# Side-chain changes in a minibinder against ferrous iron transport protein A

The target is ferrous iron transport protein A from Bacillota.

Target sequence: MIGLNKLKIGEEGLVTEASKNNRRLKDLGLVKGARVKCVLKSPLGDPSAYDICGAVVAIRKEDASSVKVEVL

Starting binder sequence: SDEEEWKIFMEKIRKMIKKVKNPKAAEELRELIEKYKKKEASLENIGEFFKEVVRIIEKYKEPEEDIQALVDFIKLEIELIEKKLNQ

Predicted starting complex, target first:
């Protein structure tokens, strides 16, 4: 499993661990069992945008790294 | 390479910007895109381009969800570009 921030553009992941300390990410749907896809990634390495349950959300690297995913 | 990665990224951004439906915003954005295509693809010019994109979109109050997600992404990108330019 990897941090969400390491999901490559076009890759889909299954959330294995939600963020422990960031309720906003859970409210966005980043909960265990959710599917997420990286749809845009800055060449600077931050930020990235993710499709979470049909909504596209921009997320900073430090926030995304608190969510763990398994690459599908 | 970094140059190819930025080229691909900027083309994706331009395609998303062209989805703006407000006709005045779309016209200003098309002119902006053409203006910045003529400029060197430096981090400074990319940052100024992104600032103008946000200004134009917010001037016309574009409420579409995919456009708002793009604006949010671009605002974060501007922060990081400015940080790198000041280092």
């Amino acid at each position: 499993m990897i941090g969400l921030n390491k999901l490559k553009i076009g890759e889909e992941g299954l959330v294995t661990e939600a963020s422990k300390n960031n309720r906003r990410l859970k409210d966005l749907g980043l909960v265990k069992g959710a599917r997420v896809k990286c749809v845009l990634k800055s060449p600077l390495g931050d930020p990235s945008a993710y499709d979470i349950c049909g909504a596209v959300v921009a997320i900073r690297k430090e926030d995304a790294s608190s969510v763990k995913v398994e690459v599908l | 390479s970094d140059e190819e990665e930025w080229k691909i990224f900027m083309e994706k951004i331009r395609k998303m910007i062209k989805k703006v439906k407000n006709p005045k915003a779309a016209e200003e954005l098309r002119e902006l895109i053409e203006k910045y295509k003529k400029k060197e693809a430096s981090l400074e010019n990319i940052g100024e381009f992104f600032k103008e994109v946000v200004r134009i979109i917010e001037k016309y109050k574009e409420p579409e969800e995919d456009i708002q997600a793009l604006v949010d992404f671009i605002k974060l990108e501007i922060e990081l570009i400015e940080k790198k330019l000041n280092q």

All structures and binding changes described here are computed predictions, not measurements.

## The contact faces of helices 1 and 4

Trial 1 makes F73V/E77T/K84W in the starting design, the initial baseline. The variant is expected to bind far more weakly than the baseline. In helix 4 of the binder, F73 lies against target L40, S42, P47, S48, A49 and A58, E77 hydrogen-bonds to target S42 and touches P47, and K84 rests on target L44. The variant cannot be placed reliably on the target, and the loss cannot be assigned to any one change.

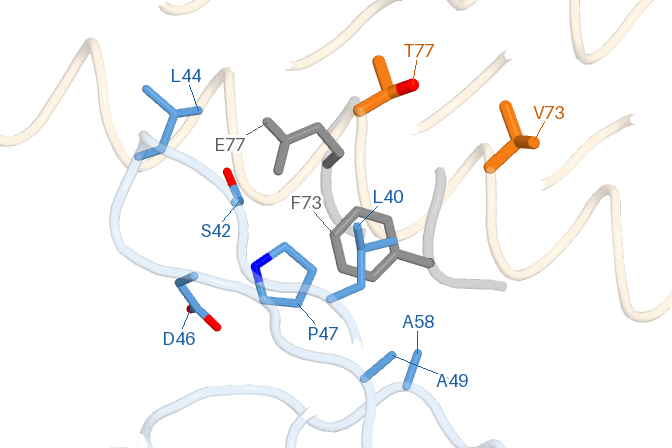
F73V and E77T, overlaid on the earlier pose near target L40, S42, P47 and A58, with old side chains in gray, new ones in orange and target residues in blue. Each close-up shows one of several predicted models, with close polar atoms joined by dashes; the text counts only contacts that most of the models share.

Trial 2 introduces K12N in helix 1. With this change, the binder is predicted to fall far short of the baseline. K12 reaches both I9 and L40 of the target, whereas the shorter asparagine reaches only I9. Binder W6 also loses target L44, and binder F9 loses target K41 and S42. New contacts from binder M16, L43 and F50 to target L40, L44 and P43, respectively, do not compensate. The long hydrocarbon stem of lysine probably suits the nonpolar L40 better than a short amide does.

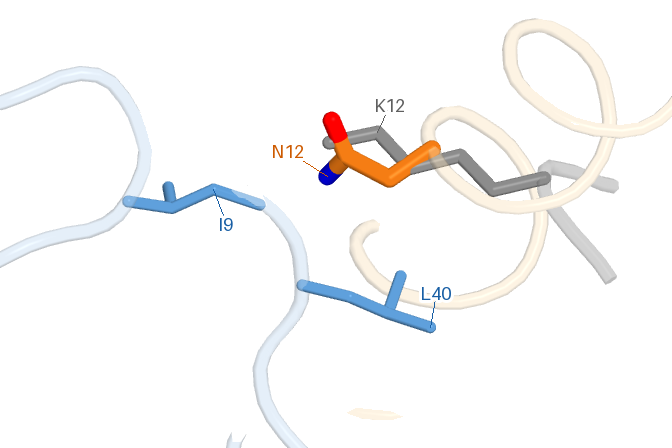
K12N beside target I9 and L40.

Trial 3, A69I/L80M/K84M, gives a large predicted loss of affinity. In the baseline, these helix 4 residues meet target V56, D46 and L44, respectively, while the variant has no dependable binding pose. A branched isoleucine may be too bulky for the place alanine fills against the target strand, but that change is not tested alone.

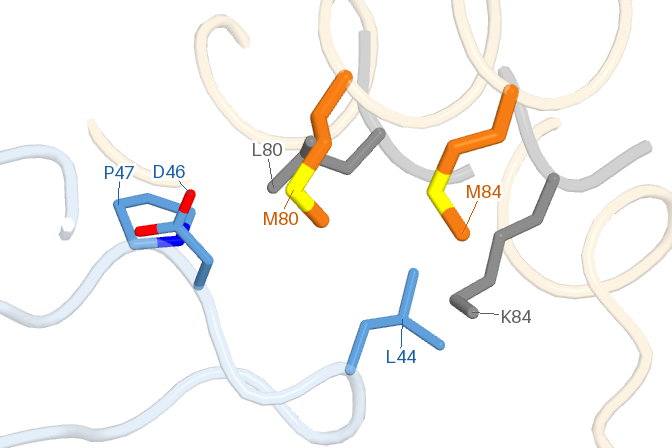
L80M and K84M with target L44, D46 and P47.

Trial 4 puts three aromatic residues on helix 4 through A69F/L76Y/L80Y. Binding is expected to be much weaker than that of the baseline. The original A69 touches target V56, L76 lies against target P47 and R60, and L80 meets target D46. No convincing complex forms with the replacements. All three are larger, so crowding is a plausible cause.

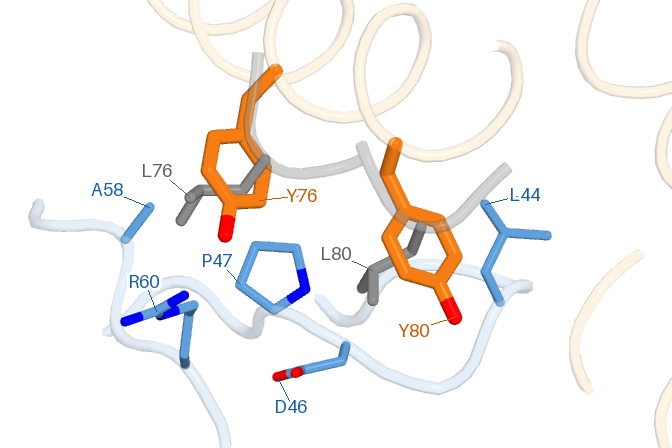
L76Y and L80Y near target D46, P47, A58 and R60.

## Helices 1 and 2 outside the contact face

Trial 5 makes K15Y in helix 1. With it included, the binder is predicted to track the baseline closely. Neither lysine nor tyrosine makes a lasting contact with the target here, which is consistent with the exchange of a charge for a ring mattering little. The change is not kept.

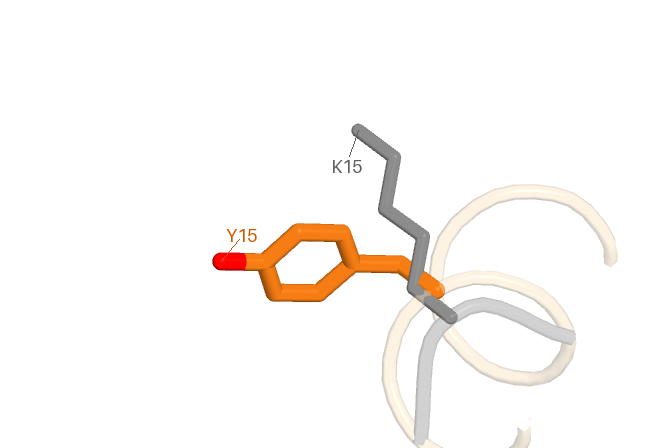
K15Y, with no target residue close enough to be drawn.

Trial 6, E27Q in helix 2, leaves predicted affinity about level with the baseline. The change removes a negative charge while preserving the approximate shape of the side chain, and neither residue steadily engages the target. The starting design remains the baseline.

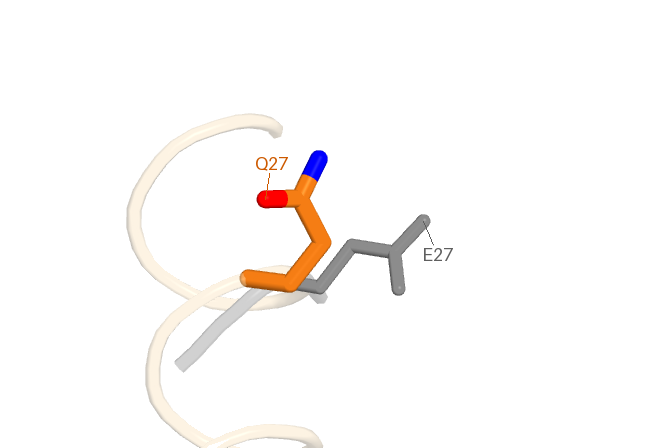
E27Q, with no target residue within drawing range.

## Around target residues 40 to 49, and binder position 65

Trial 7 introduces W6T in helix 1. The variant is expected to bind far more weakly than the baseline. Tryptophan covers P43 and L44 in the target loop, whereas threonine only grazes P43. A broad ring appears to bury these nonpolar residues in a way that a small polar side chain cannot.

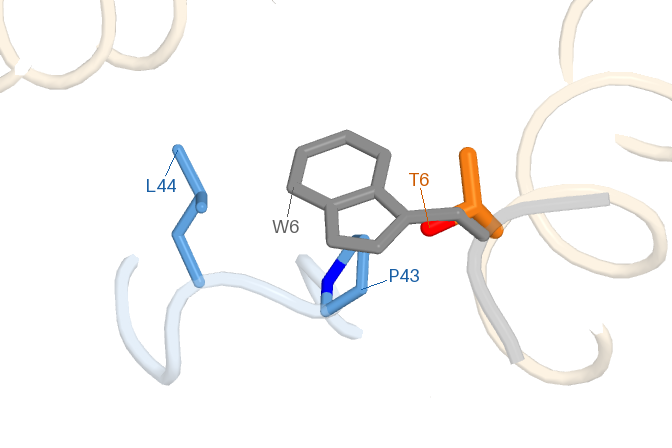
W6T beside target P43 and L44.

Trial 8 makes F73M alone. A binder carrying it is predicted to underperform the baseline by a wide margin. Phenylalanine spans target strand residues L40, S48, A49 and A58 and loop residues S42 and P47. With methionine, the binder has no reliable placement. Hydrophobicity alone therefore seems insufficient, and the flat, rigid ring probably supplies a fit that a flexible chain lacks.

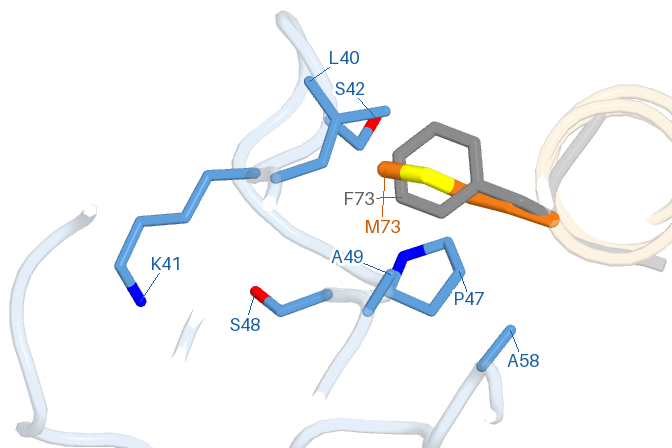
F73M among target L40, K41, S42, P47, S48, A49 and A58.

Trial 9, E65K in helix 4, yields a predicted gain in affinity. Neither residue holds a steady contact with the target, so the contacts do not explain the result. Reversing the charge might alter longer-range electrostatics or interactions within the binder. E65K is carried into the new baseline.

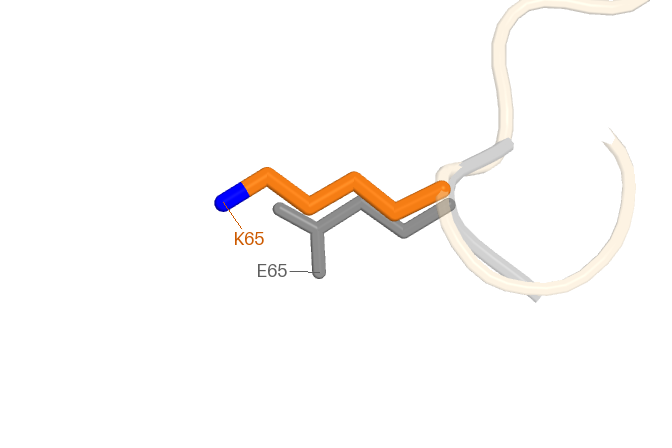
E65K, with no target residue near enough to show.

Trial 10 introduces F9A in helix 1. Binding is expected to be far weaker than that of the E65K baseline. Binder F9 lies along target L40, K41, S42 and P43, where the strand runs into the loop. The alanine variant has no trustworthy pose, presumably because a methyl group cannot cover this stretch.

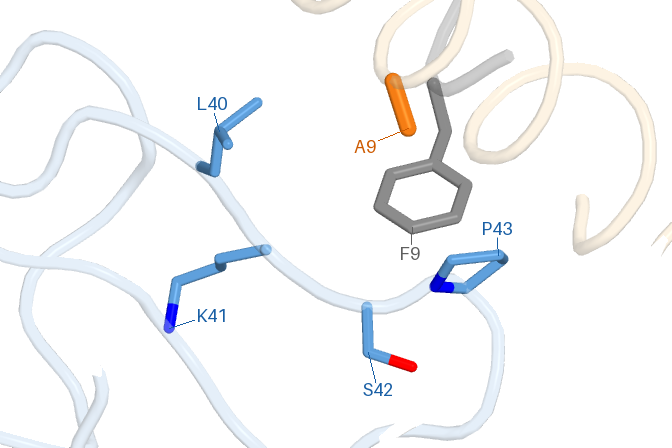
F9A against target L40, K41, S42 and P43.

Trial 11 combines F73Q/L76F/E77A. With these changes, the binder is predicted to fall well below the baseline. They replace the central ring with a polar amide, enlarge the residue facing target P47 and R60, and remove the carboxylate that hydrogen-bonds to target S42. The resulting placement is uncertain. Given trial 8, losing F73 could be enough, although the three effects are not separated.

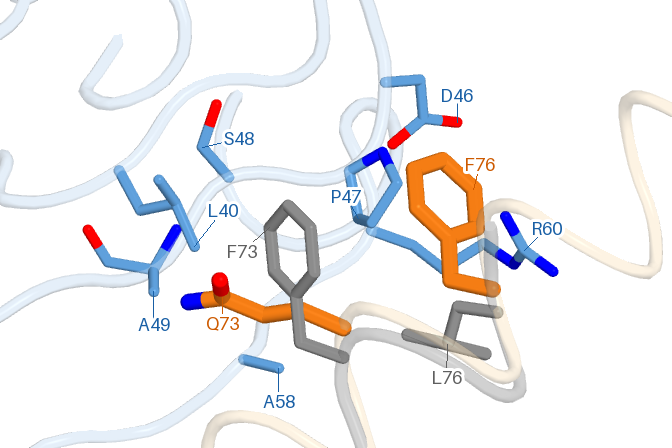
F73Q and L76F, overlaid on the earlier pose near target L40, P47, A58 and R60.

Trial 12, M16I/E77D/K84R, gives a predicted loss of affinity. Locally, the contacts look favorable. I16 settles against target L40, which methionine only brushes. D77 keeps the hydrogen bond to target S42 and touches P47, and R84 hydrogen-bonds to the backbone of target L44, a residue lysine simply rests on. Binder L43 and I81 also gain target L44, and binder F50 gains target P43. However, binder W6 loses target L44 and binder F9 loses target K41 and S42, as in trial 2. These aromatic contacts may be worth more than those gained.

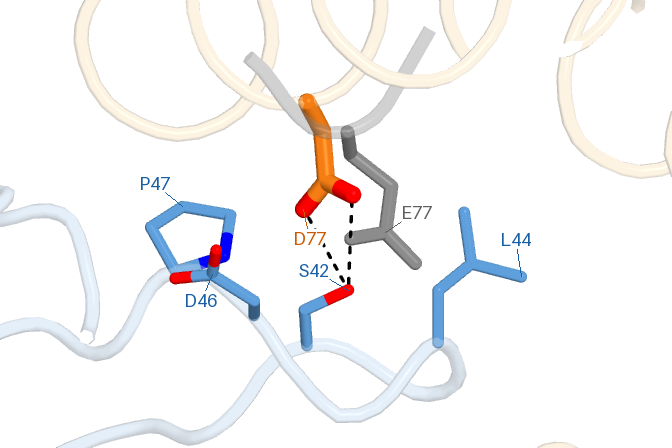
E77D with target S42, L44, D46 and P47.

Trial 13 applies K12N to the E65K baseline. The variant is predicted to show much weaker binding. Asparagine again keeps target I9 and gives up L40. Binder F50 picks up target P43, but binder W6 separates from target L44 and binder F9 from target K41 and S42. The effect of shortening position 12 thus seems to spread along helix 1.

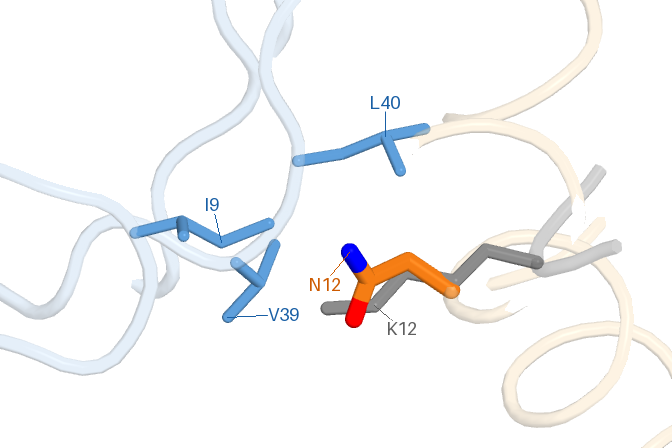
K12N near target I9, V39 and L40.

## Along helix 4 and across to helices 1 and 3

Trial 14 makes L70M/L80A/L85I in helix 4. With this set included, the binder is predicted to outbind the baseline. Positions 70 and 85 have no persistent target contact before or after. L80 lies against target D46, whereas A80 only skims target L44 and D46. Withdrawing a bulky nonpolar group from an aspartate may leave the charge better solvated, but no single change can be credited. All three join E65K in the baseline.

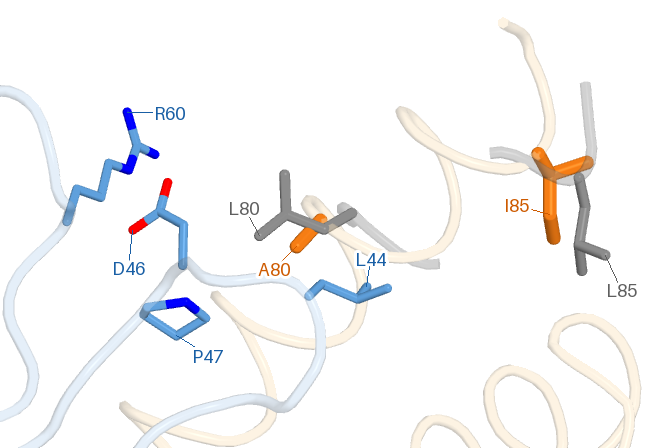
L80A and L85I with target L44, D46, P47 and R60.

Trial 15, K12N on this updated baseline, produces a large predicted drop in affinity. Here K12 contacts only L40 of the target, and the asparagine variant cannot be positioned with confidence. The helix 4 changes apparently do not relieve the dependence on this lysine.

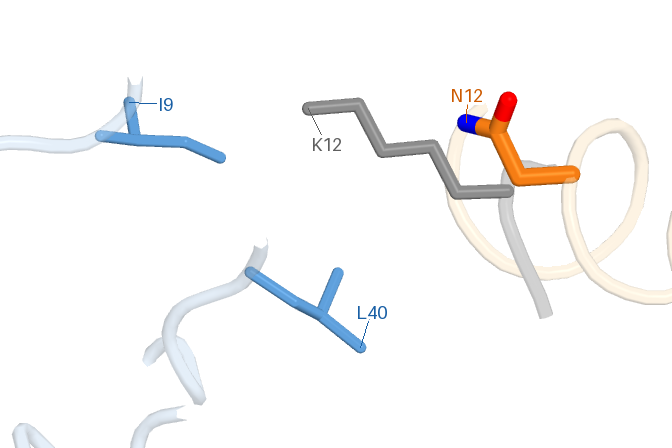
K12N, overlaid on the earlier pose beside target I9 and L40.

Trial 16 introduces E77R. The variant is expected to bind far more weakly than the baseline. Glutamate hydrogen-bonds to target S42, and with arginine no reliable complex emerges. Arginine is longer, oppositely charged and a hydrogen-bond donor rather than an acceptor, and any of these differences could make it a poor partner for this loop.

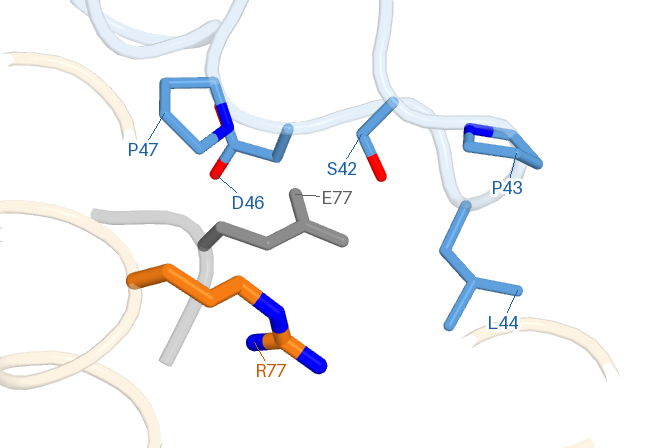
E77R near target S42, P43, L44, D46 and P47.

Trial 17 makes I74L, next to binder F73. With this change, the binder is predicted to outbind the baseline. Neither isomer touches the target consistently, so direct contacts offer no explanation. Leucine generally favors helices more than isoleucine does and might help seat the neighboring ring, though this is conjecture. I74L is added to the baseline.

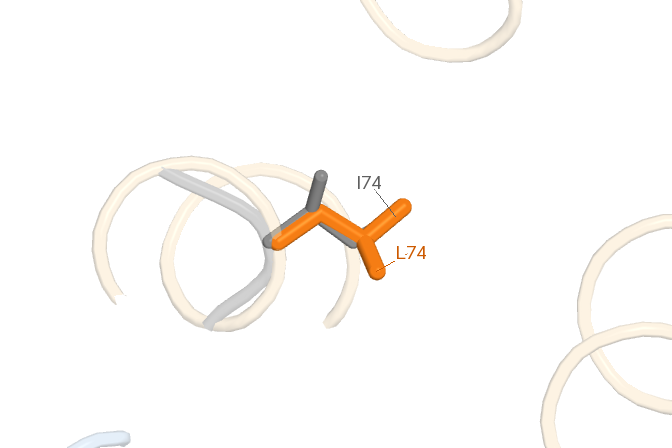
I74L, with no target residue close enough to appear.

Trial 18, E5G/K12N/F50T, gives a large predicted loss of affinity. Position 5 only grazes target P43 as either residue, and position 50 in helix 3 has no steady target contact in either form. Position 12 exchanges target L40 for I9. Binder W6 loses both P43 and L44 of the target, and binder F9 loses target L40, while binder L43, I46 and M70 gain target L44, P43 and L40, respectively. K12N could account for the loss, although glycine may also loosen helix 1.

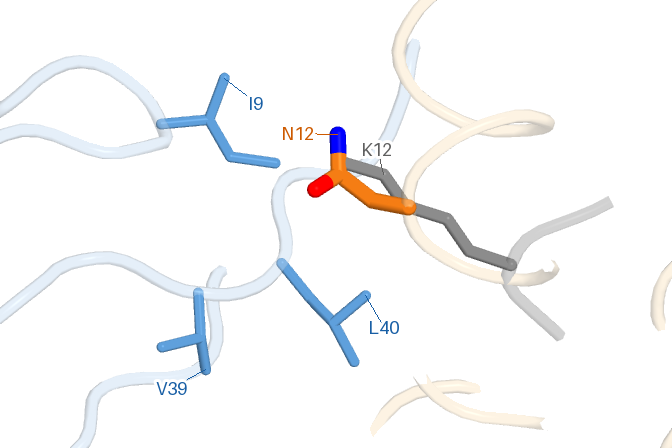
K12N with target I9, V39 and L40.

Trial 19 applies K12N alone to the same baseline. The variant is expected to bind much more weakly. Position 12 again moves from target L40 to I9, and the binder shifts on the target. Binder W6 loses target L44 and binder F9 loses target K41 and S42, as binder L43 and F50 reach target L44 and P43, respectively. Binder K19 also comes close to target K37, which may add repulsion between positive charges.

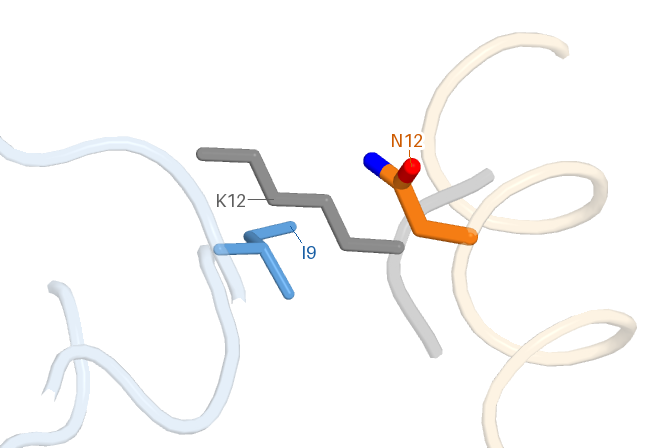
K12N beside target I9, with the old binder overlaid on the new pose.

## The complete interface

The best design is that of trial 17, which carries E65K/L70M/I74L/L80A/L85I. It is predicted to bind far better than the starting design, and its interface is modelled with confidence.

Final binder sequence: SDEEEWKIFMEKIRKMIKKVKNPKAAEELRELIEKYKKKEASLENIGEFFKEVVRIIEKYKEPEKDIQAMVDFLKLEIEAIEKKINQ

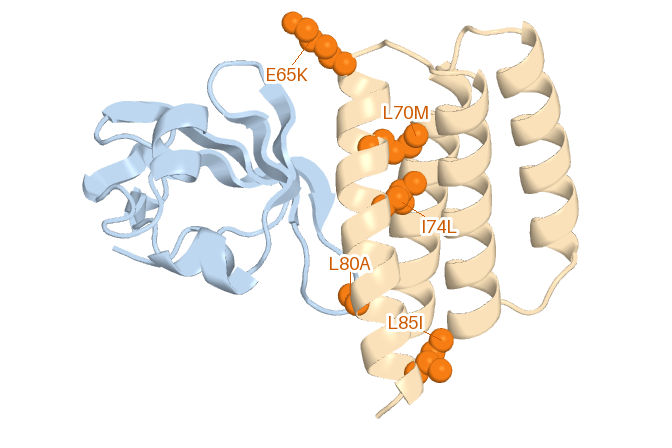
The whole final complex, with the target in pale blue, the binder in pale orange and the side chains that differ from the start as orange spheres.

The predictions favor a binder that covers target residues 40 to 49 with three aromatic side chains: W6 on target P43 and L44, F9 along target L40 to P43, and F73 across the loop and strand surface extending to target A58. They also favor a long side chain, here lysine, at position 12 to reach target L40, and a hydrogen-bond acceptor, here glutamate, at position 77 for target S42. At each of these five positions, the one replacement tested alone causes a large predicted loss.

Around this core, binder A69 meets target V56, L76 lies against target P47, A58 and R60, and I81 rests on target L44. Binder E79 forms a salt bridge with target R60, while binder K83 places a like charge near that arginine. None of these positions is tested in isolation.

The predicted gains come from leaving the core intact and changing positions with little or no target contact in the final design, including a small residue opposite target D46 as part of a combined change. The predictions argue against replacing the aromatic rings with small or flexible side chains, shortening K12 to asparagine, or putting arginine at position 77. Less directly, they also argue against added bulk at positions 69, 76 and 80, and against new contacts that come at the expense of those made by W6 and F9.